# Tracing a nanobody interface on a protein adenylyltransferase

A phenylalanine set in a helix, among leucines and an isoleucine, marked the site on this target, a protein adenylyltransferase. Nearby strands mixed valines with acidic residues.

Target sequence: MAAEELIKKLKGLKAELQTEYKVKKIGIFGSFVKGEQKKTSDIDVLVEFEEDADLFSLIGLSDFLKTKLKREVDVVPERALRKELRASILRDVVYV

Starting nanobody: EVQLVESGGGVVQPGGSLRLSCAASGFVSRNVLDYWYRQAAGIERELIAAIDGEDITGYVDSVKGRFTISRDNSENTMYLQMNSLRAEDTGLYYCARIYSINEYLYYYGLPRRSWGQGTLVTVSS

A model of the two together, with the target as the first chain:
């Protein structure tokens, strides 16, 4: 799956992400953004959740994206980024 | 790579209590997200309780005040204390753990999921 196809799929899901999973912003990063993805590569997404999101939002979003994208998705809340990695990830992230 | 084994299920009368255990082996980390599903016959499985690596918990409304999720990191085991059980709590209870094998990018990002085999809870008079 190419990065452009992934972005298009996520854009098509945006309303559901916002209403069902309390997603404010979602972007992709990692191997898919760099064009280094393999057939088995996980999809890395960076997510900013609404303030009232909970653990069920995170777990549910992970399951939803795996189902829709038919691939393992590593859902990373922005507030949970390791400090050492934050600048490089935010530089590379492609928001939807 | 992570193996999960549930135990503690059984037959109990309404109003009774059970404590479920979920022992994890293999990958050992405090940066995990543990949770319980349950599934009654003919019904979609339902996410009921979750606990993260900082012991923040969440519950579905139908079990709030009756069920408590907890974890003992020294034994790599999580628990579900179930009180005031009702007939509608009958079902197969599974534990699950989300964890990451890629430590470079995330301490909390968890692309892998392991499932237990399930433990049966029957609430009947």
């Amino acid at each position: 799956m190419a990065a452009e196809e992934l972005i298009k799929k996520l854009k098509g899901l945006k309303a559901e992400l916002q209403t069902e999973y309390k997603v404010k912003k979602i972007g992709i990063f990692g191997s898919f953004v760099k064009g280094e993805q393999k057939k088995t590569s996980d999809i890395d997404v960076l997510v900013e959740f609404e303030e009232d999101a909970d653990l069920f939002s995170l777990i549910g979003l992970s399951d939803f994206l795996k189902t829709k994208l038919k691939r393992e998705v590593d859902v990373v809340p922005e507030r949970a980024l390791r400090k050492e990695l934050r600048a490089s990830i935010l530089r590379d992230v492609v928001y939807v | 790579e992570v193996q999960l084994v549930e135990s503690g299920g059984g037959v109990v009368q309404p109003g009774g209590s059970l404590r479920l255990s979920c022992a994890a082996s293999g990958f050992v980390s405090r940066n995990v997200l543990d949770y319980w599903y349950r599934q009654a016959a003919g019904i979609e499985r339902e996410l009921i309780a979750a606990i993260d690596g900082e012991d923040i918990t969440g519950y579905v409304d139908s079990v709030k005040g009756r069920f408590t999720i907890s974890r003992d990191n020294s034994e790599n085991t999580m628990y579900l204390q179930m009180n005031s059980l009702r007939a509608e709590d009958t079902g197969l209870y599974y534990c699950a753990r989300i964890y990451s094998i890629n430590e470079y990018l995330y301490y909390y990002g968890l692309p892998r999921r392991s499932w237990g085999q399930g433990t049966l809870v029957t609430v009947s008079s």

Every structure and outcome here was computed, and none was measured at the bench. Numbering runs sequentially along each chain, without an antibody scheme. All changes were made in the binder, and the target's residues are identified as such. Each mutant was built from and compared with the best design so far, initially the starting nanobody, which had no reliable placement on the target.

## 1. L33D+G58V+L105F

With L33D+G58V+L105F, the binder was predicted to hold the target more loosely. CDR1 traded a hydrophobic side chain for a charge, while CDR2 and CDR3 gained bulk. Neither design docked reliably, so contacts could not explain the loss.

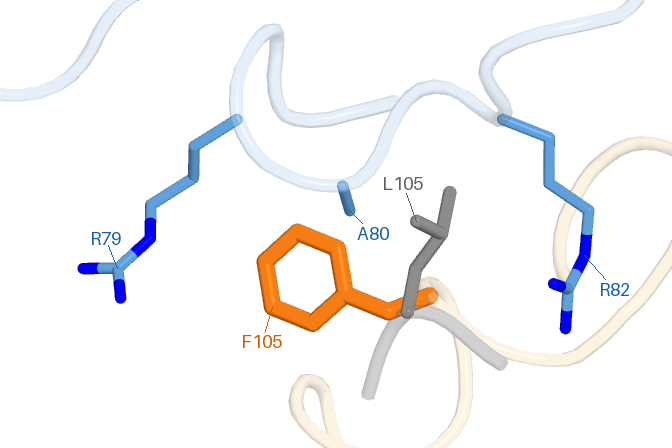
L105F near target R79, A80 and R82, with the old binder overlaid on the new pose (old side chain gray, new orange, target residues blue). Each close-up shows one of several predicted models, with close polar atoms joined by dashes; the text counts only contacts that most of the models share.

## 2. Y35F+Y59M

Y35F+Y59M amounted to a predicted downgrade in binding. Both changes removed a tyrosine hydroxyl, in CDR1 and CDR2 respectively, and methionine also gave up the ring. The placement remained uncertain, and the mutant was dropped.

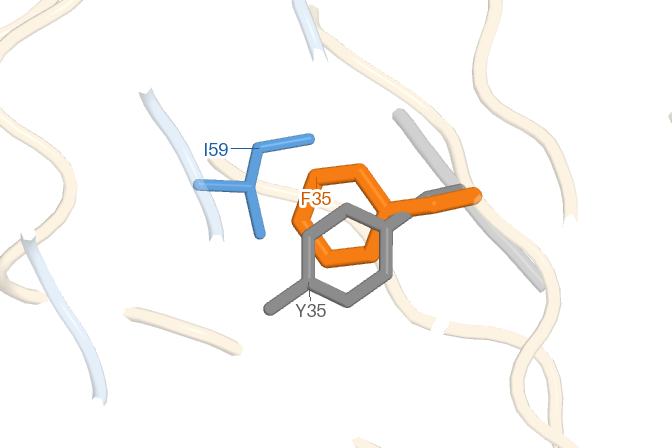
Y35F beside target I59.

## 3. A50W

For predicted binding, A50W was detrimental. A methyl group in CDR2 became a bulky indole, which may have been hard to accommodate, although there was no dependable pose to confirm this.

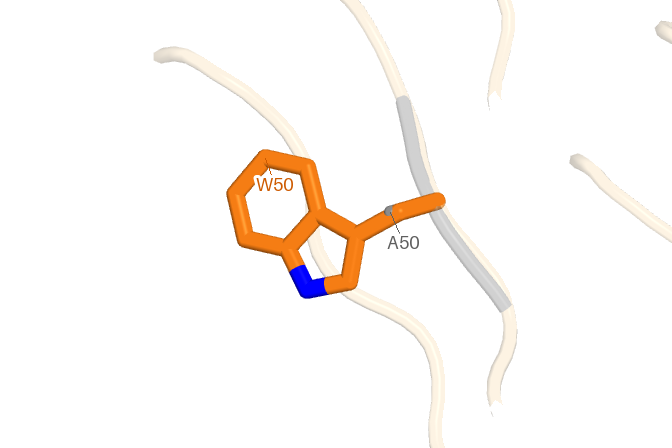
A50W, with the old binder overlaid on the new pose and no target residue close enough to draw.

## 4. L105I

For the L105I mutant, the modelled interface bound about the same. This CDR3 change moved a branch point while preserving size and hydrophobicity. Docking stayed unresolved, and the starting nanobody remained the best design so far.

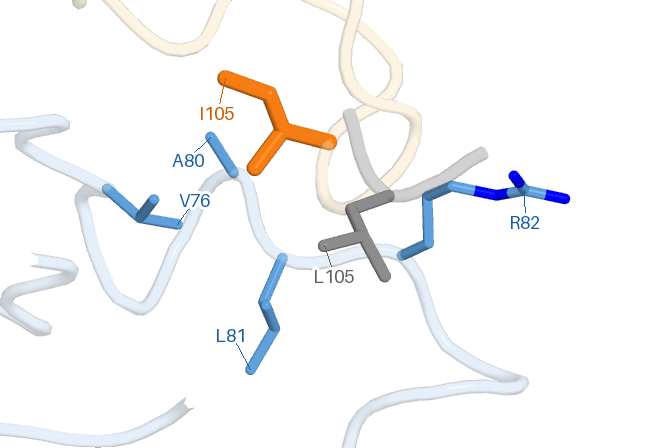
L105I near target V76, A80, L81 and R82, with the old binder overlaid.

## 5. L33F+I51V+G58Y

Set against the best design so far, L33F+I51V+G58Y was a weaker predicted binder. It added aromatic rings to CDR1 and CDR2 and shortened residue 51. With no trustworthy placement, the cause remained open.

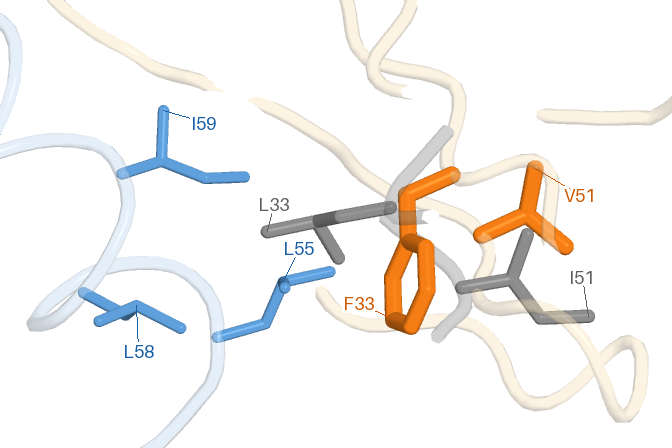
L33F and I51V with target L55, L58 and I59.

## 6. P111N

P111N improved computed engagement of the target and was carried forward. The binder now had a defined pose, yet N111 in CDR3 made no consistent contact. Proline restricts the backbone and lacks an amide hydrogen, so replacing it may have let the loop adopt a more suitable shape.

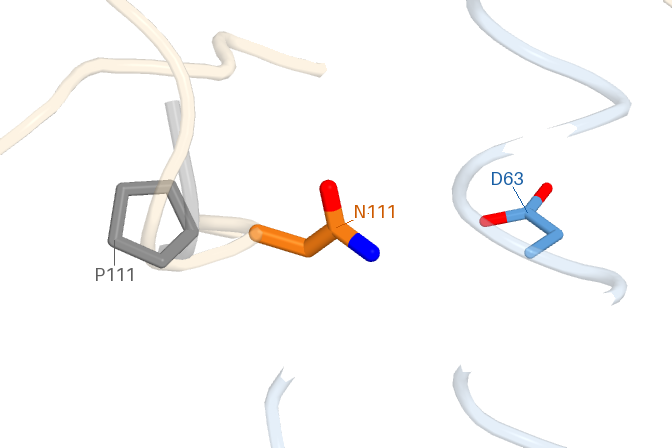
P111N near target D63, with the old binder overlaid.

## 7. Y35V+A50F+Y59F+Y106I

With Y35V+A50F+Y59F+Y106I, predicted binding was looser. Binder Y35 had rested on target I59, and binder A50 against target L55 and F56. Binder Y59 had only grazed that phenylalanine, and binder Y106 had no regular partner.

The mutant lost its defined pose and was dropped. As with A50W, a large ring at position 50 may have crowded the helix, but the other changes could also have contributed.

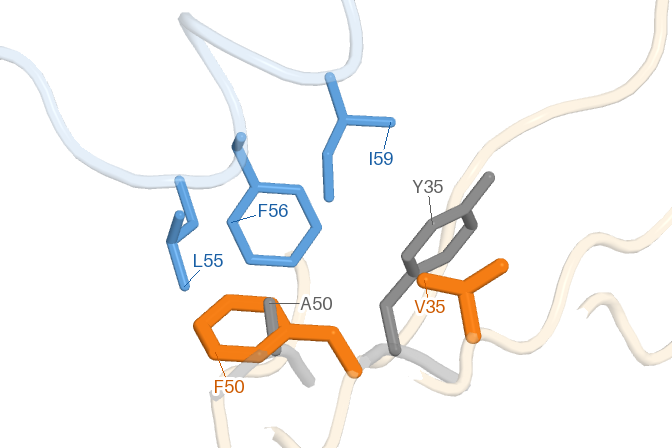
A50F and Y35V with target L55, F56 and I59.

## 8. I51Q+L105V+Y108W+G109H

I51Q+L105V+Y108W+G109H was a large downgrade in predicted binding. Binder I51 and L105 had made only light contacts. However, binder Y108 had lain against target L58, D74 and P77, and the backbone of binder G109 had hydrogen-bonded to target D74. No reliable pose survived, perhaps because larger side chains disturbed this stretch of CDR3.

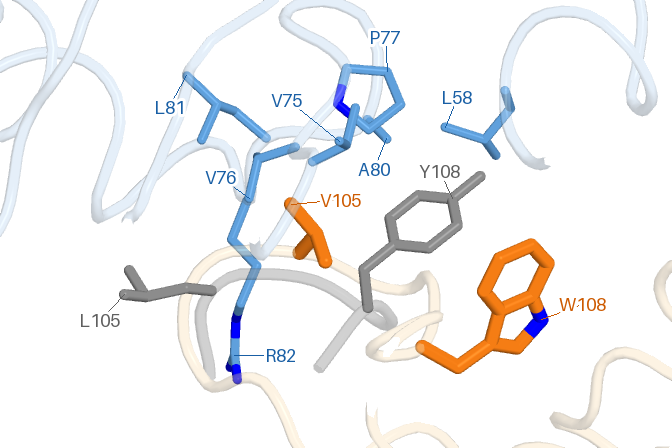
L105V and Y108W with target L58, V76, P77, A80 and R82.

## 9. G58N+I98L

As far as predicted binding went, G58N+I98L was beneficial, and both changes were kept. In CDR2, G58 had merely brushed target L55 and F56. N58 packed against both and target D54, and hydrogen-bonded to the backbone of target L55. A small amide plausibly suited the start of this helix, where backbone groups can lack partners.

In CDR3, L98 retained contact with target I59 and added target S62. Binder Y106 also reached target L85, while binder Y107 met target V76 and hydrogen-bonded to target D74. The gain could not be assigned to either change alone.

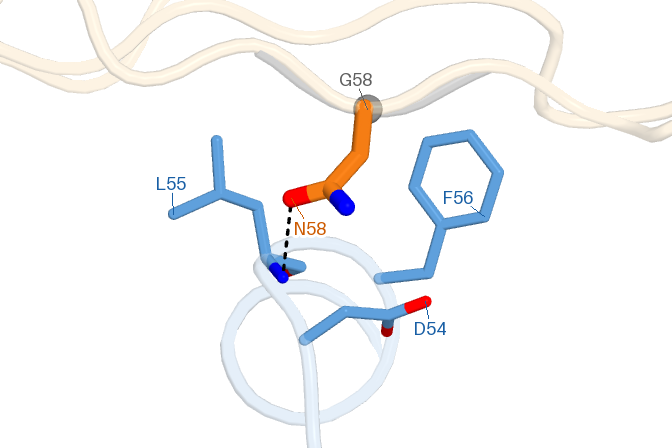
G58N with target D54, L55 and F56.

## 10. V32Y+E103D+L110F+R113I

For V32Y+E103D+L110F+R113I, the modelled interface bound better, and the whole set was carried forward. Binder positions 32 and 103 had no persistent contact before or after. Binder L110 had skimmed the target, whereas F110 packed against target L58 and used its backbone to hydrogen-bond with target D74 and the backbone of target V75. This may have fastened CDR3 along the strand.

R113I gave up hydrogen bonds to target S62 and a salt bridge to target D63, leaving simple packing on the latter. It also removed a positive charge near target K66. Binder R112 gained a salt bridge to target E72, while binder L33 left target L55.

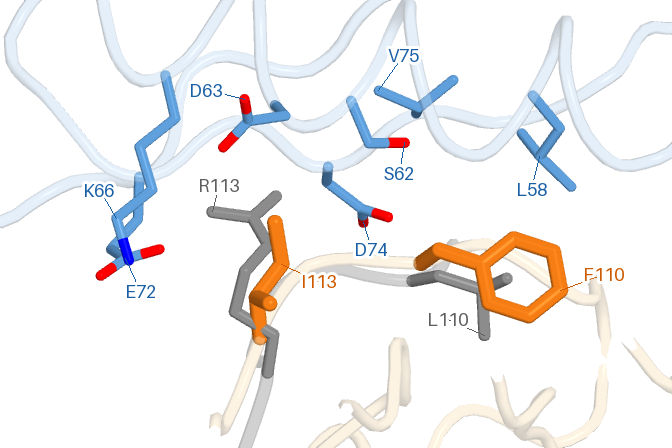
L110F and R113I with target L58, S62, D63, K66, D74 and V75.

## 11. L105D+G109I+F110R

Compared with the best design so far, L105D+G109I+F110R was a far weaker predicted binder. Binder position 105 lost its backbone hydrogen bond to target R82, and binder I109 settled against target A80. Binder R110 formed a salt bridge with target D42, but the packing on target L58 and bonds to target D74 and V75 disappeared. Binder L98 also left target I59 and S62. The new contacts apparently could not repay these losses.

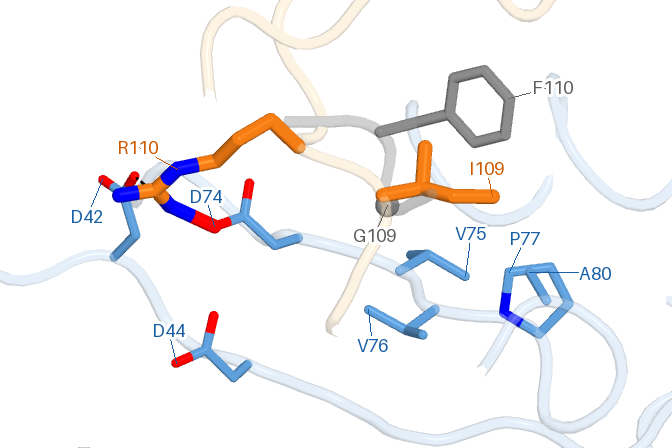
F110R and G109I with target D42, D74, V75 and A80.

## 12. I51Y+D52W+T57W+N58Y

I51Y+D52W+T57W+N58Y reduced computed engagement and was dropped. Binder D52 and N58 had both sat against target L55. With CDR2 full of aromatics, the pose shifted: binder W52 met target L58, P77 and R79, while binder Y58 moved to target E51 and D52, losing the hydrogen bond. Binder Y51 and W57 found no stable partners. The rings were probably too bulky for the earlier fit.

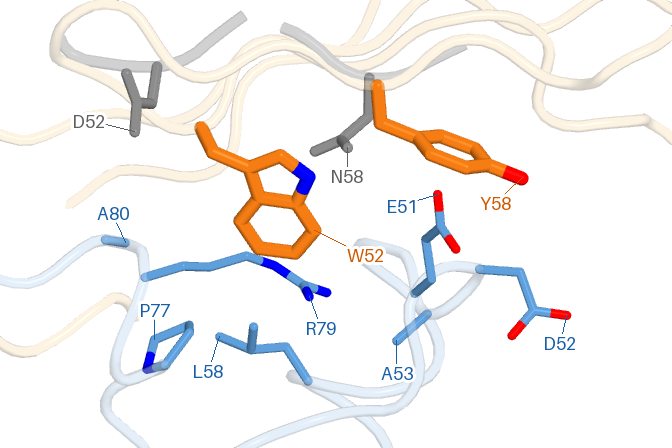
N58Y and D52W with target E51, D52, L58, P77 and R79, with the old binder overlaid.

## 13. T57S+Y106T+Y108N+F110I

With T57S+Y106T+Y108N+F110I, the binder was expected to hold the target more loosely. Binder positions 57 and 106 still made only glancing contacts, and N108 replaced tyrosine's packing on target A80 with lighter touches. Binder I110 kept both the contact with target L58 and the backbone bonds. Lost aromatic surface may have mattered, but the contacts gave no clear cause.

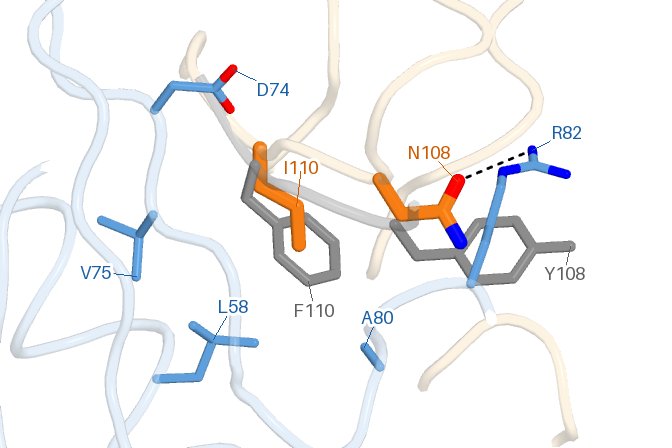
F110I and Y108N with target L58, D74, V75, A80 and R82.

## 14. T57I+L105E+Y108R

T57I+L105E+Y108R counted as a predicted upgrade and was carried forward. Binder position 57 lost its faint contact with target L55. Binder E105 only brushed target R82, where leucine had made a backbone hydrogen bond, and binder R108 lost tyrosine's packing on target A80. These contacts did not explain the gain. Glutamate near that target arginine might have helped electrostatically, but no salt bridge appeared.

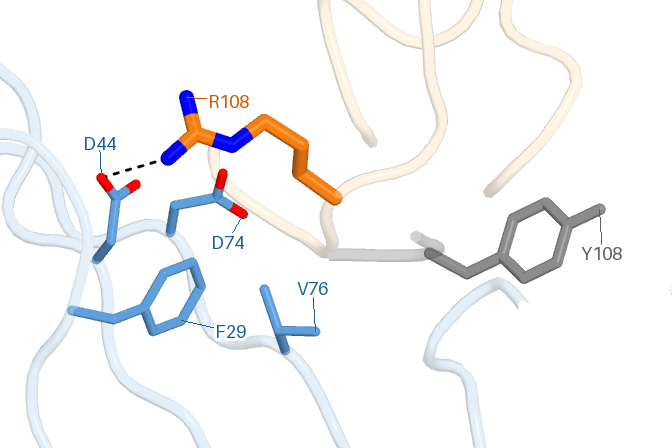
Y108R with target F29, D44, D74 and V76, with the old binder overlaid.

## 15. I51W+F110R

For predicted binding, I51W+F110R was strongly detrimental. Binder W51 grazed target L55 much as isoleucine had. Binder R110, however, lost phenylalanine's packing on target L58 and P77 and its backbone bonds to target D74 and V75. Together with mutant 11, this suggested that arginine suited the hydrophobic spot poorly, although neither mutant isolated it.

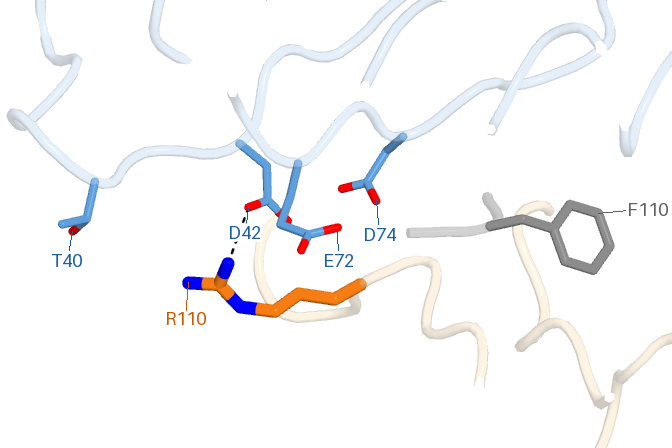
F110R with target T40, D42, E72 and D74, with the old binder overlaid.

## 16. L33K+D52G+N58V

For L33K+D52G+N58V, the modelled interface bound far worse, and the pose became unreliable. Lysine put a charge where binder L33 had covered target L58 and I59. Glycine removed a side chain resting on target L55, and valine's side chain could not hydrogen-bond to that residue's backbone. Any of these could have loosened the hold on the helix.

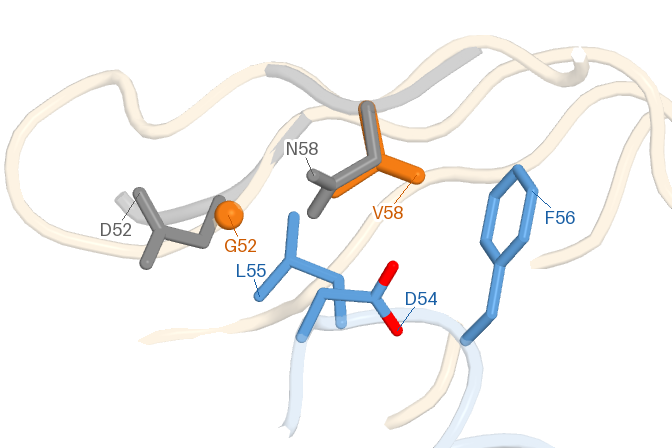
N58V and D52G with target D54, L55 and F56, with the mutant overlaid on the earlier pose.

## 17. N102G+Y104S+I113H

Set against the best design so far, N102G+Y104S+I113H was a stronger predicted binder and was kept. Binder position 102 still made no regular contact. Binder S104 hydrogen-bonded to target D74, where tyrosine had no stable partner, and binder H113 hydrogen-bonded to target S62, where isoleucine had only grazed target D63.

Elsewhere in CDR3, the Y106 backbone bonded to target R82, Y107 reached target I89, and N111 bonded to target D42. The changes may together have helped the whole loop settle.

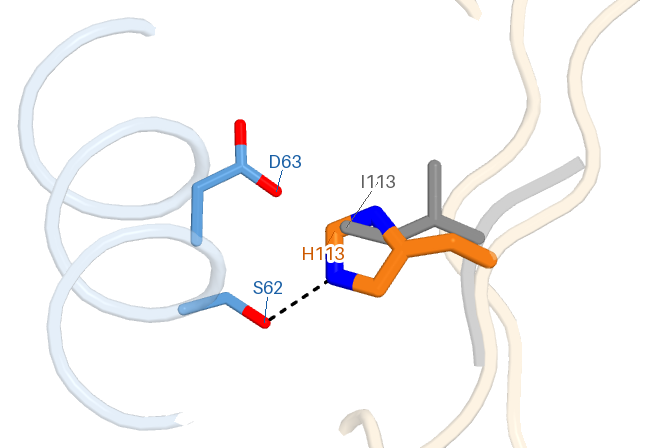
I113H with target S62 and D63.

## 18. Y35M+Y59F+Y107F

Y35M+Y59F+Y107F left computed engagement comparable and was not carried forward. Binder M35 still lay on target I59, and binder F59 still brushed target F56. Binder F107 kept target F29, V76 and I89 and added target L85, while framework R45 lost its salt bridge to target D63. Hydrophobic surface seemed to matter more here than the tyrosine hydroxyls.

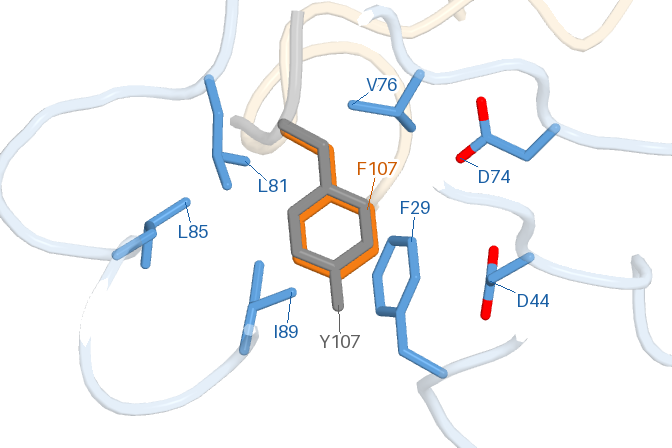
Y107F with target F29, V76, L81, L85 and I89.

## 19. N58T+S104A+F110P

With N58T+S104A+F110P, predicted binding was far looser. Binder T58 preserved asparagine's packing and hydrogen bond, which pointed toward the CDR3 changes. Binder A104 lost the bond to target D74. Binder P110, lacking both an aromatic ring and a backbone amide hydrogen, left the strand and merely skimmed target D42. A new salt bridge from binder D103 to target R82 apparently did not compensate.

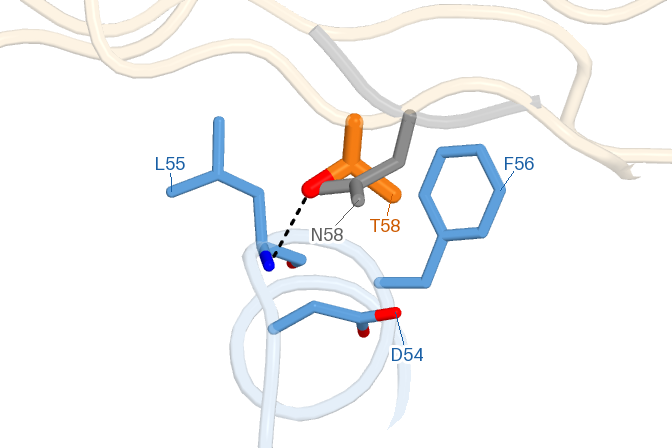
N58T with target D54, L55 and F56.

## The final design and what the target favored

Mutant 17 was the best design overall, with far better predicted binding than the start. It carried V32Y+T57I+G58N+I98L+N102G+E103D+Y104S+L105E+Y108R+L110F+P111N+R113H.

Final sequence: EVQLVESGGGVVQPGGSLRLSCAASGFVSRNYLDYWYRQAAGIERELIAAIDGEDIINYVDSVKGRFTISRDNSENTMYLQMNSLRAEDTGLYYCARLYSIGDSEYYRGFNRHSWGQGTLVTVSS

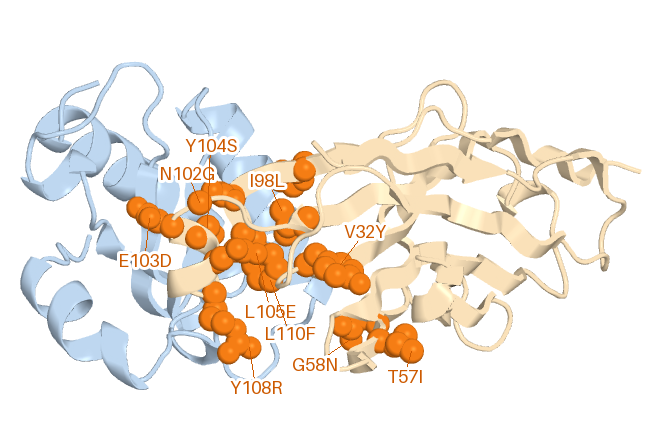
The final complex, with the target pale blue, the binder pale orange and side chains that differ from the start as orange spheres.

The predictions favored hydrophobic cover for target L55, F56, L58 and I59, supplied by binder L33, Y35, L47, a small A50 and L98. At binder position 58, they favored a compact polar side chain able to bond with the helix backbone.

In CDR3, they favored phenylalanine at 110, lying on target L58 and P77 with its backbone bonded to target D74 and V75, and an aromatic at 107 against target F29, V76 and I89. Polar binder residues completed the interface: S104 met target D74, N111 and R112 met target D42, H113 met target S62, and R45 met target D63. Only P111N improved the prediction as a lone change, so the other preferences were inferred from grouped changes and contacts.

The predictions disfavored bulky aromatics in CDR2, charge at 33, large replacements for G109, arginine at 110, and proline at 110 or 111. They favored preserving the helix packing and strand hydrogen bonds over trading them for a new salt bridge.